Researcher: The surface this nanobody covers is a mostly helical face of a PhoU domain-containing protein from a Methylococcaceae bacterium, where leucines lie among glutamines and acidic residues.

The target: MNRFNSATHISTHFDKELEEIREKVFAMGDLVAQQLDLAIEAFTNGNVELAMQVLKQDDVIDGYESDIDQKCAATIALRQPTGHDLDLLIAVIKVTTELEGIAAKIEGIADITIKLNNSLPADA

The starting binder: QVQLQESGGGLVQAGGSLRLSCAASGSIISRALMTWYRQAPGKQREWVATMPSNGNKLYASSVEGRFTLSRDNAKNTVYLQMNSLKPEDTAVYYCNLKRGGLEYWGQGTQVTVSS

The two are predicted to dock like this:
Amino acid sequence: MNRFNSATHISTHFDKELEEIREKVFAMGDLVAQQLDLAIEAFTNGNVELAMQVLKQDDVIDGYESDIDQKCAATIALRQPTGHDLDLLIAVIKVTTELEGIAAKIEGIADITIKLNNSLPADA
Amino acid sequence: QVQLQESGGGLVQAGGSLRLSCAASGSIISRALMTWYRQAPGKQREWVATMPSNGNKLYASSVEGRFTLSRDNAKNTVYLQMNSLKPEDTAVYYCNLKRGGLEYWGQGTQVTVSS
Repeated sequence: MNRFNSATHISTHFDKELEEIREKVFAMGDLVAQQLDLAIEAFTNGNVELAMQVLKQDDVIDGYESDIDQKCAATIALRQPTGHDLDLLIAVIKVTTELEGIAAKIEGIADITIKLNNSLPADA
Repeated sequence: QVQLQESGGGLVQAGGSLRLSCAASGSIISRALMTWYRQAPGKQREWVATMPSNGNKLYASSVEGRFTLSRDNAKNTVYLQMNSLKPEDTAVYYCNLKRGGLEYWGQGTQVTVSS
């Protein structure tokens, strides 16, 4: 059962806003997990090209975080939720912060891959 | 269980085009990481192109500008359009899907580019 569908909500617009936020958090989480998969593959195979493209995708994750944070703040300001609904919005902000932190570590993995494979000893 | 089926491979002359398809048996590609790899005889498997769930498209430099990824969520299918094919593109092409900690591979489809 979706807790966002509680009959105690006054407005169906609020329920839709909460569901949109939830969907954005899932999409962000999917992308962060996929970034990790790509960074690990690049590291394992010494694939500098893939590592560089992982680094270029970091702006997308920053965009998700910014968008979700702004939407949560706007919803709190507009709806002044209390109880469970407020707890949920606060939890979303905390989760989004952690996801961005994970993305920063993934960037570090890609950067290490580039440094290790661009500094291989060679006659050239 | 999810199964991936590649198709669209074949024999083509240099400069020609092929479109590879990777069809999934479940409704799963919309949130998936989809990757094409290729392996030529006697060589290691090579990363070709990747489409994360946000629809961004990543390409190896050897194929960039010639190969294009797309997907059709309604048909649960990812495509690799291959233009300006070269003999060095000859390989078995494999589709890979990752979602939810699970990984799926297709059987591969042969692409042969004659000079």

How do they meet?

Modeller: Every structure and outcome here is computed, not measured. Numbering runs sequentially along each chain, without an antibody scheme. The binder's CDR1 meets target D30, Q34 and L38, while CDR2 spreads over target L31, Q34, L38, Q53 and Q57. CDR3 touches target D37, and the framework reaches target E41, E49, L50 and Q53.

Researcher: With that binder as the baseline, does S to N at position 53 strengthen or weaken the complex?

Modeller: It is predicted to weaken it greatly. Binder S53, in CDR2, makes two hydrogen bonds to target Q34, one involving backbone. With asparagine no reliable pose emerges, perhaps because space is tight.

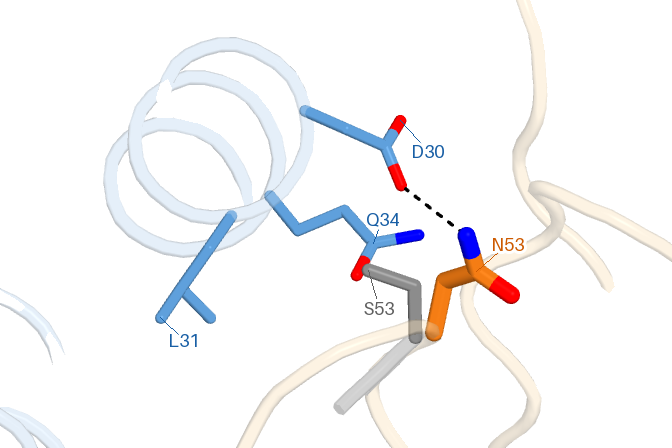
S to N at position 53, with the old side chain gray, the new one orange and target D30, L31 and Q34 blue. Each close-up shows one of several predicted models, with close polar atoms joined by dashes; the text counts only contacts that most of the models share.

Researcher: Would dropping the variant with P to F at position 52 and Y to Q at position 59 mean missing a better binder?

Modeller: Yes, it is predicted to bind better and becomes the baseline. In CDR2, proline only grazes target L31, Q34 and Q57, whereas phenylalanine rests against all three and L38. Binder position 59 keeps its backbone hydrogen bond to target Q53. Covering leucines plausibly helps, though neither swap is tested alone.

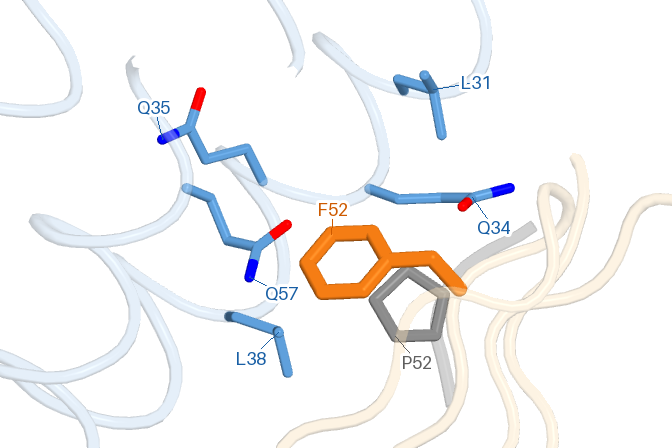
P to F at position 52, with target L31, Q34, L38 and Q57.

Researcher: What is the expected affinity change for S to L at position 53?

Modeller: A large predicted decrease, with no dependable placement. Leucine adds bulk and lacks serine's hydroxyl for bonding to target Q34; either could matter.

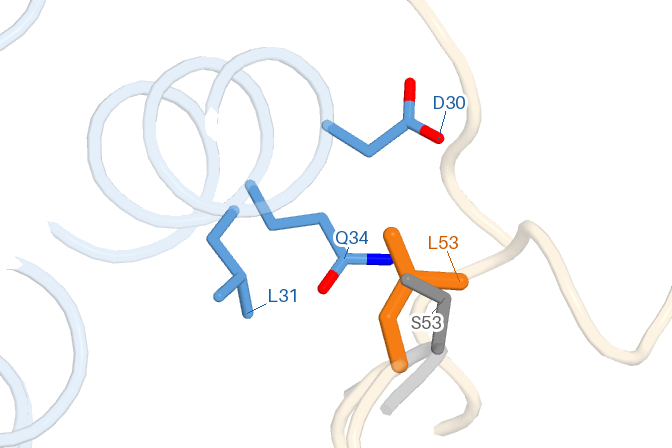
S to L at position 53, with target D30, L31 and Q34.

Researcher: Would F to N at position 52 with S to A at position 53 compromise the hold?

Modeller: Yes, severely, in the prediction. Small, polar asparagine gives up the ring's packing, and alanine keeps only the backbone bond to target Q34. Both losses may contribute, despite a new hydrogen bond from binder N54 to target Y64.

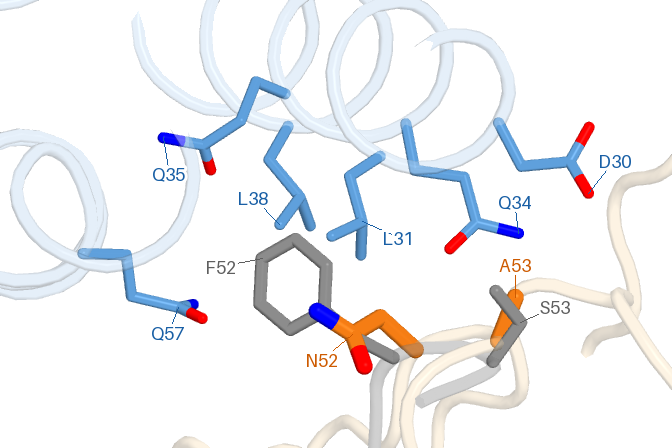
F to N at position 52 and S to A at position 53, with target L31, Q34 and L38.

Researcher: Do T to R at position 50 and L to G at position 58 strengthen or weaken the complex?

Modeller: They weaken the modelled complex greatly. These CDR2 positions originally lean on target L38 and Q53, respectively; the variant finds no convincing pose. A long charged side chain may fit poorly beside leucine, and glycine has none to pack.

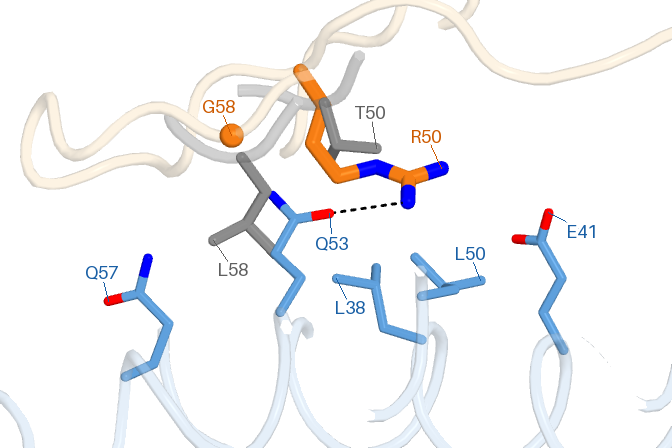
T to R at position 50 and L to G at position 58, with target L38 and Q53.

Researcher: I'm tempted to drop S to M at position 53 with N to T at position 54. Would I miss a better binder?

Modeller: No, predicted binding declines sharply. The baseline residues bond to target Q34 and touch target L31, but the variant cannot be placed reliably. That fits crowding at position 53, without isolating it.

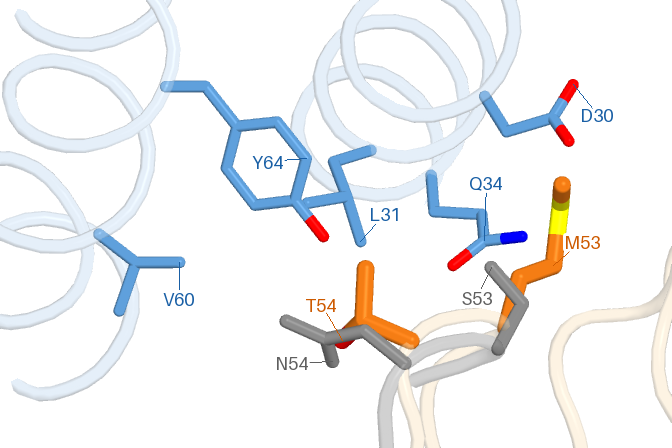
S to M at position 53 and N to T at position 54, laid onto the earlier pose beside target L31 and Q34.

Researcher: What affinity change is expected for L to A at position 58 with K to R at position 98?

Modeller: A large computed decrease. Position 58 trades target Q53 for Q57. In CDR3, lysine's packing against target D37 becomes an arginine salt bridge, with added contacts nearby. But the binder shifts, losing its R31 salt bridge to target D30, L33 packing against target L38 and Y37 hydrogen bond to target E41. Those losses may outweigh the gains.

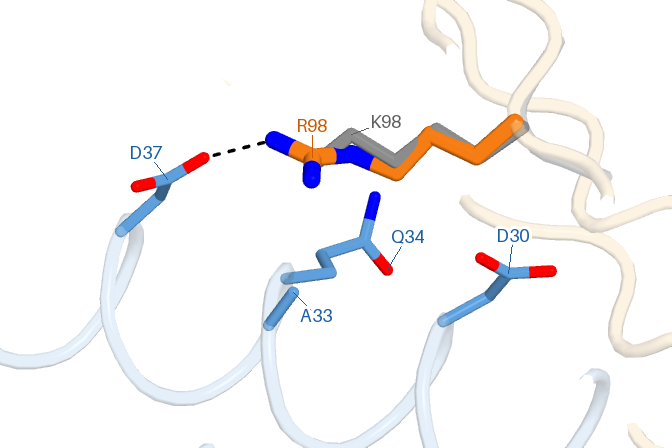
K to R at position 98, with the old binder laid onto the new pose beside target D30, Q34 and D37.

Researcher: Would R to K at position 31 with N to L at position 56 loosen the hold?

Modeller: Yes, the expected hold is far weaker, with no trustworthy pose. In the baseline, R31 pairs with target D30 and N56 hydrogen-bonds to target Q57. Lysine keeps the charge with less reach, and leucine lacks the amide, so either could be responsible.

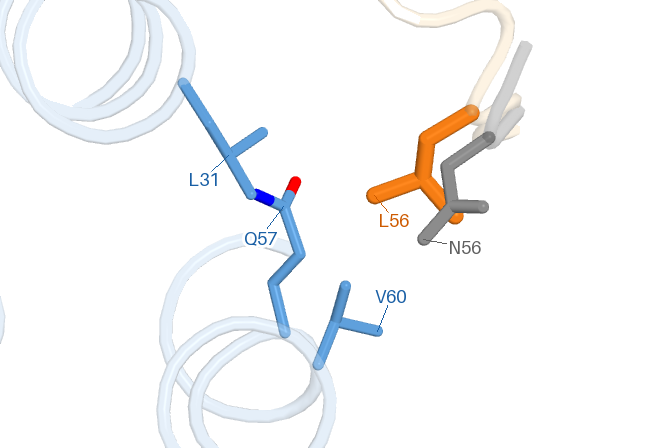
N to L at position 56, with target L31, Q57 and V60.

Researcher: Does L to Y at position 33 strengthen or weaken the complex?

Modeller: It weakens the predicted complex. This CDR1 leucine sits against target Q34 and L38. Tyrosine keeps the former and hydrogen-bonds to target D37, but leaves L38. Binder W47 and Q59 also lose contacts with target E49 and Q53, respectively. The new bond apparently cannot compensate.

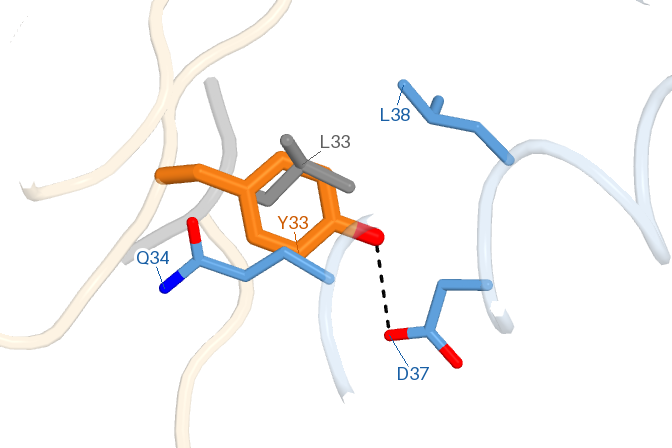
L to Y at position 33, with target Q34, D37 and L38.

Researcher: Would skipping N to T at position 54, on its own, cost me a better binder?

Modeller: No, modelled binding declines. Asparagine lies against target L31, while threonine only brushes target L31 and Y64. Its branched shape may fit less well.

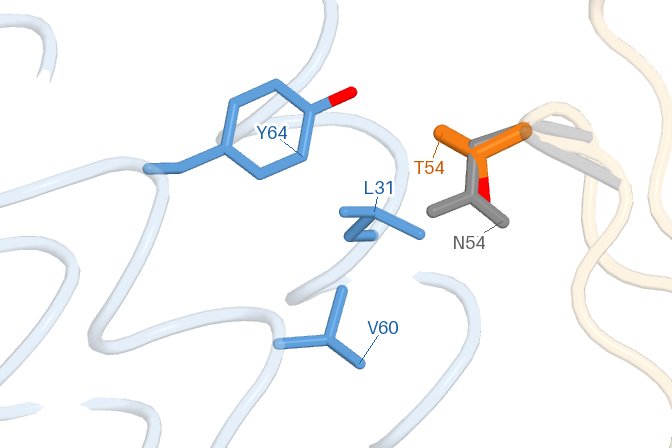
N to T at position 54, with target L31, V60 and Y64.

Researcher: What is the expected affinity change for T to S at position 35?

Modeller: None to speak of is predicted, so the baseline stays. This CDR1 threonine scarcely reaches target L38, and serine makes no lasting contact, so there seems little to lose. Binder E103 comes near the like-charged target E41 without evident cost.

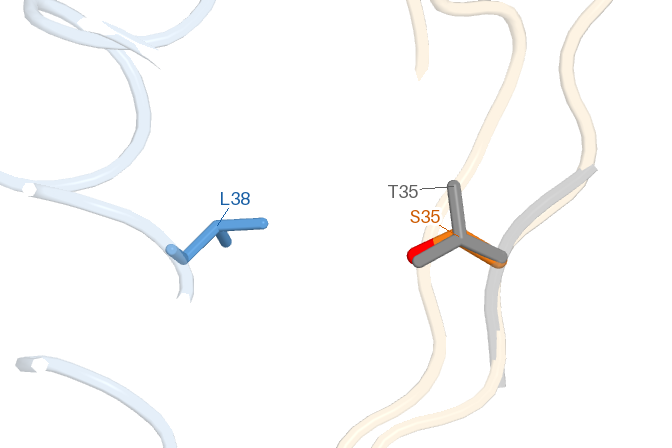
T to S at position 35, with target L38.

Researcher: Would F to L at position 52 with Q to R at position 59 compromise the hold?

Modeller: Unlikely; the predicted hold tightens, and this becomes the baseline. Leucine keeps the nonpolar packing against target L31 and L38, though not against Q34 and Q57. Arginine preserves the backbone bond to target Q53. These contacts don't explain the gain, and neither swap can take sole credit.

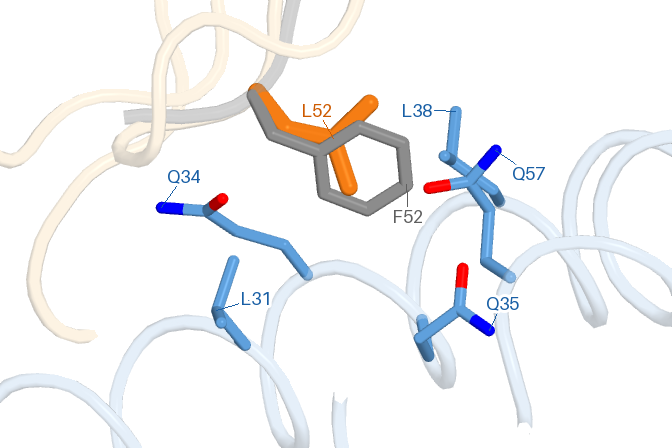
F to L at position 52, with target L31, Q34, L38 and Q57.

Researcher: Do L to R at position 33 and S to R at position 53 strengthen or weaken the complex?

Modeller: The computed complex is far weaker, with no settled pose. Long charged side chains replace the leucine against target L38 and the serine bonded to target Q34, and may suit neither site.

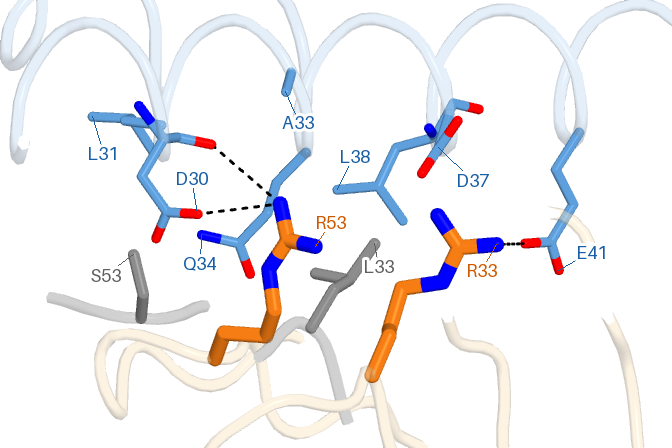
L to R at position 33 and S to R at position 53, with target D30, Q34 and L38.

Researcher: If I drop L to A at position 52, do I miss a better binder?

Modeller: No, predicted binding falls steeply. Leucine covers target L31 and L38, whereas alanine merely skims target L31 and Q34. Binder N56 also loses its bond to target Q57. A methyl group seems too short to span this patch.

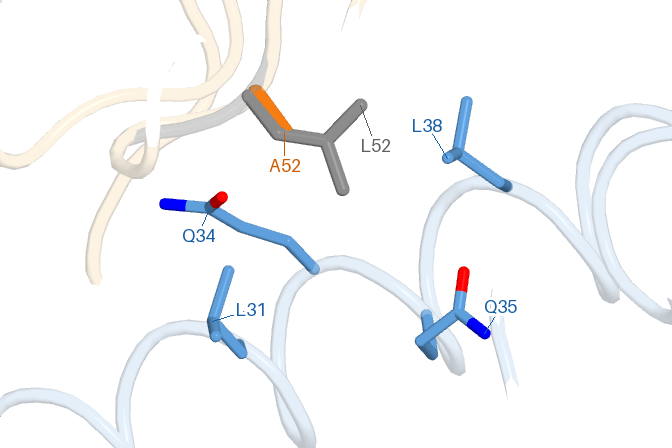
L to A at position 52, with target L31, Q34 and L38.

Researcher: How should affinity change with R to I at position 31 and R to Y at position 59?

Modeller: A large decrease is predicted. Uncharged isoleucine loses the salt bridge to target D30, although binder R99 forms one instead. Position 59 keeps its backbone bond to target Q53. The lost bridge is a plausible cause, but the swaps aren't separated.

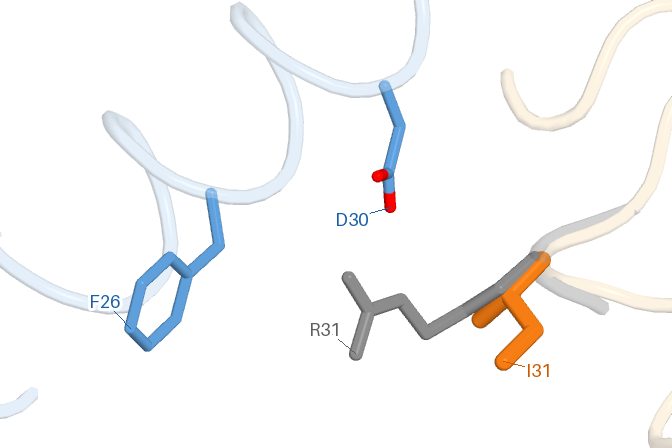
R to I at position 31, with target F26 and D30.

Researcher: Would L to K at position 33 compromise the hold?

Modeller: Yes, the modelled hold suffers badly. Lysine still meets target Q34 and L38 and adds D37, which also gains a salt bridge from binder K98. However, binder R31 loses its backbone bond to target Q34, L52 trades target L38 for Q57, and L58 leaves target Q57. Charge beside a nonpolar patch may unsettle the neighbours.

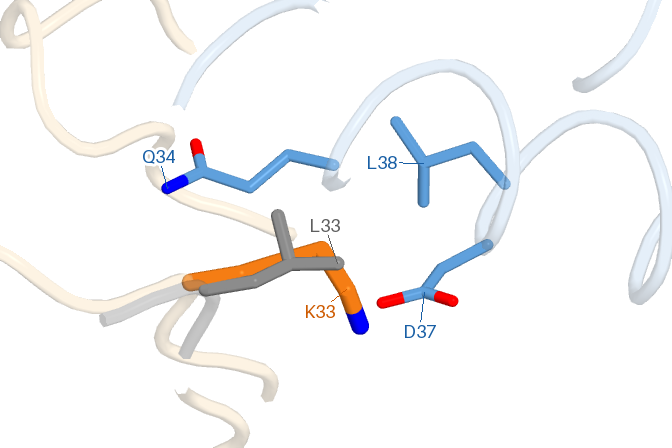
L to K at position 33, with target Q34, D37 and L38.

Researcher: Does L to Y at position 52 strengthen or weaken the complex?

Modeller: It strengthens the predicted complex and becomes the baseline. Tyrosine retains target L31 and L38, extends over Q34, Q35 and Q57, and hydrogen-bonds to Q35. A ring with a polar tip seems to suit this mixed surface, even though binder R31 loses its backbone bond to target Q34.

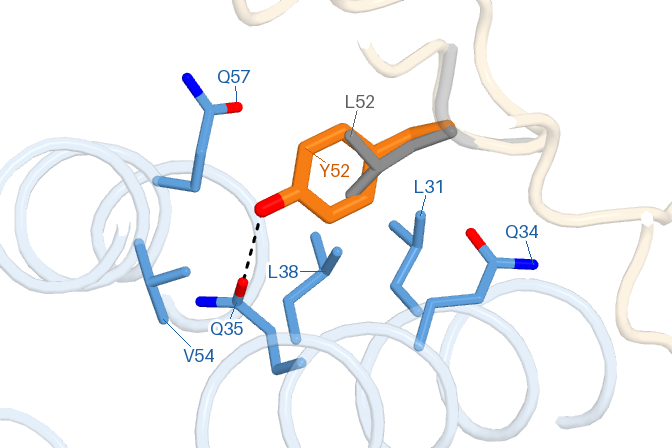
L to Y at position 52, with target L31, Q34, Q35, L38 and Q57.

Researcher: Which design is best overall?

Modeller: That one, which is predicted to bind far better than the start. Its net swaps are P to Y at position 52 and Y to R at position 59: QVQLQESGGGLVQAGGSLRLSCAASGSIISRALMTWYRQAPGKQREWVATMYSNGNKLRASSVEGRFTLSRDNAKNTVYLQMNSLKPEDTAVYYCNLKRGGLEYWGQGTQVTVSS

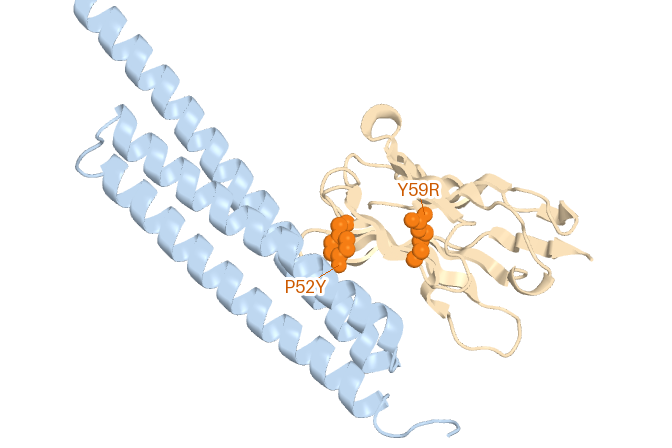
The final complex, with the target pale blue, the binder pale orange and side chains that differ from the start as orange spheres.

Researcher: What does this target want from a binder?

Modeller: The predictions favor a sizeable, largely nonpolar side chain at binder position 52, spanning target L31 and L38, especially tyrosine, which also bonds to target Q35. They favor keeping binder L33 against target L38, the small S53 bonded to target Q34, and N54 beside target L31.

Support for binder R31 at target D30, T50 and L58 for packing, N56 at target Q57, and R59 and K98 is less direct, since it comes from paired swaps. The predictions argue against small residues at binder position 52, bulkier ones at 53, and lysine or tyrosine at 33, where new contacts come at the expense of existing ones.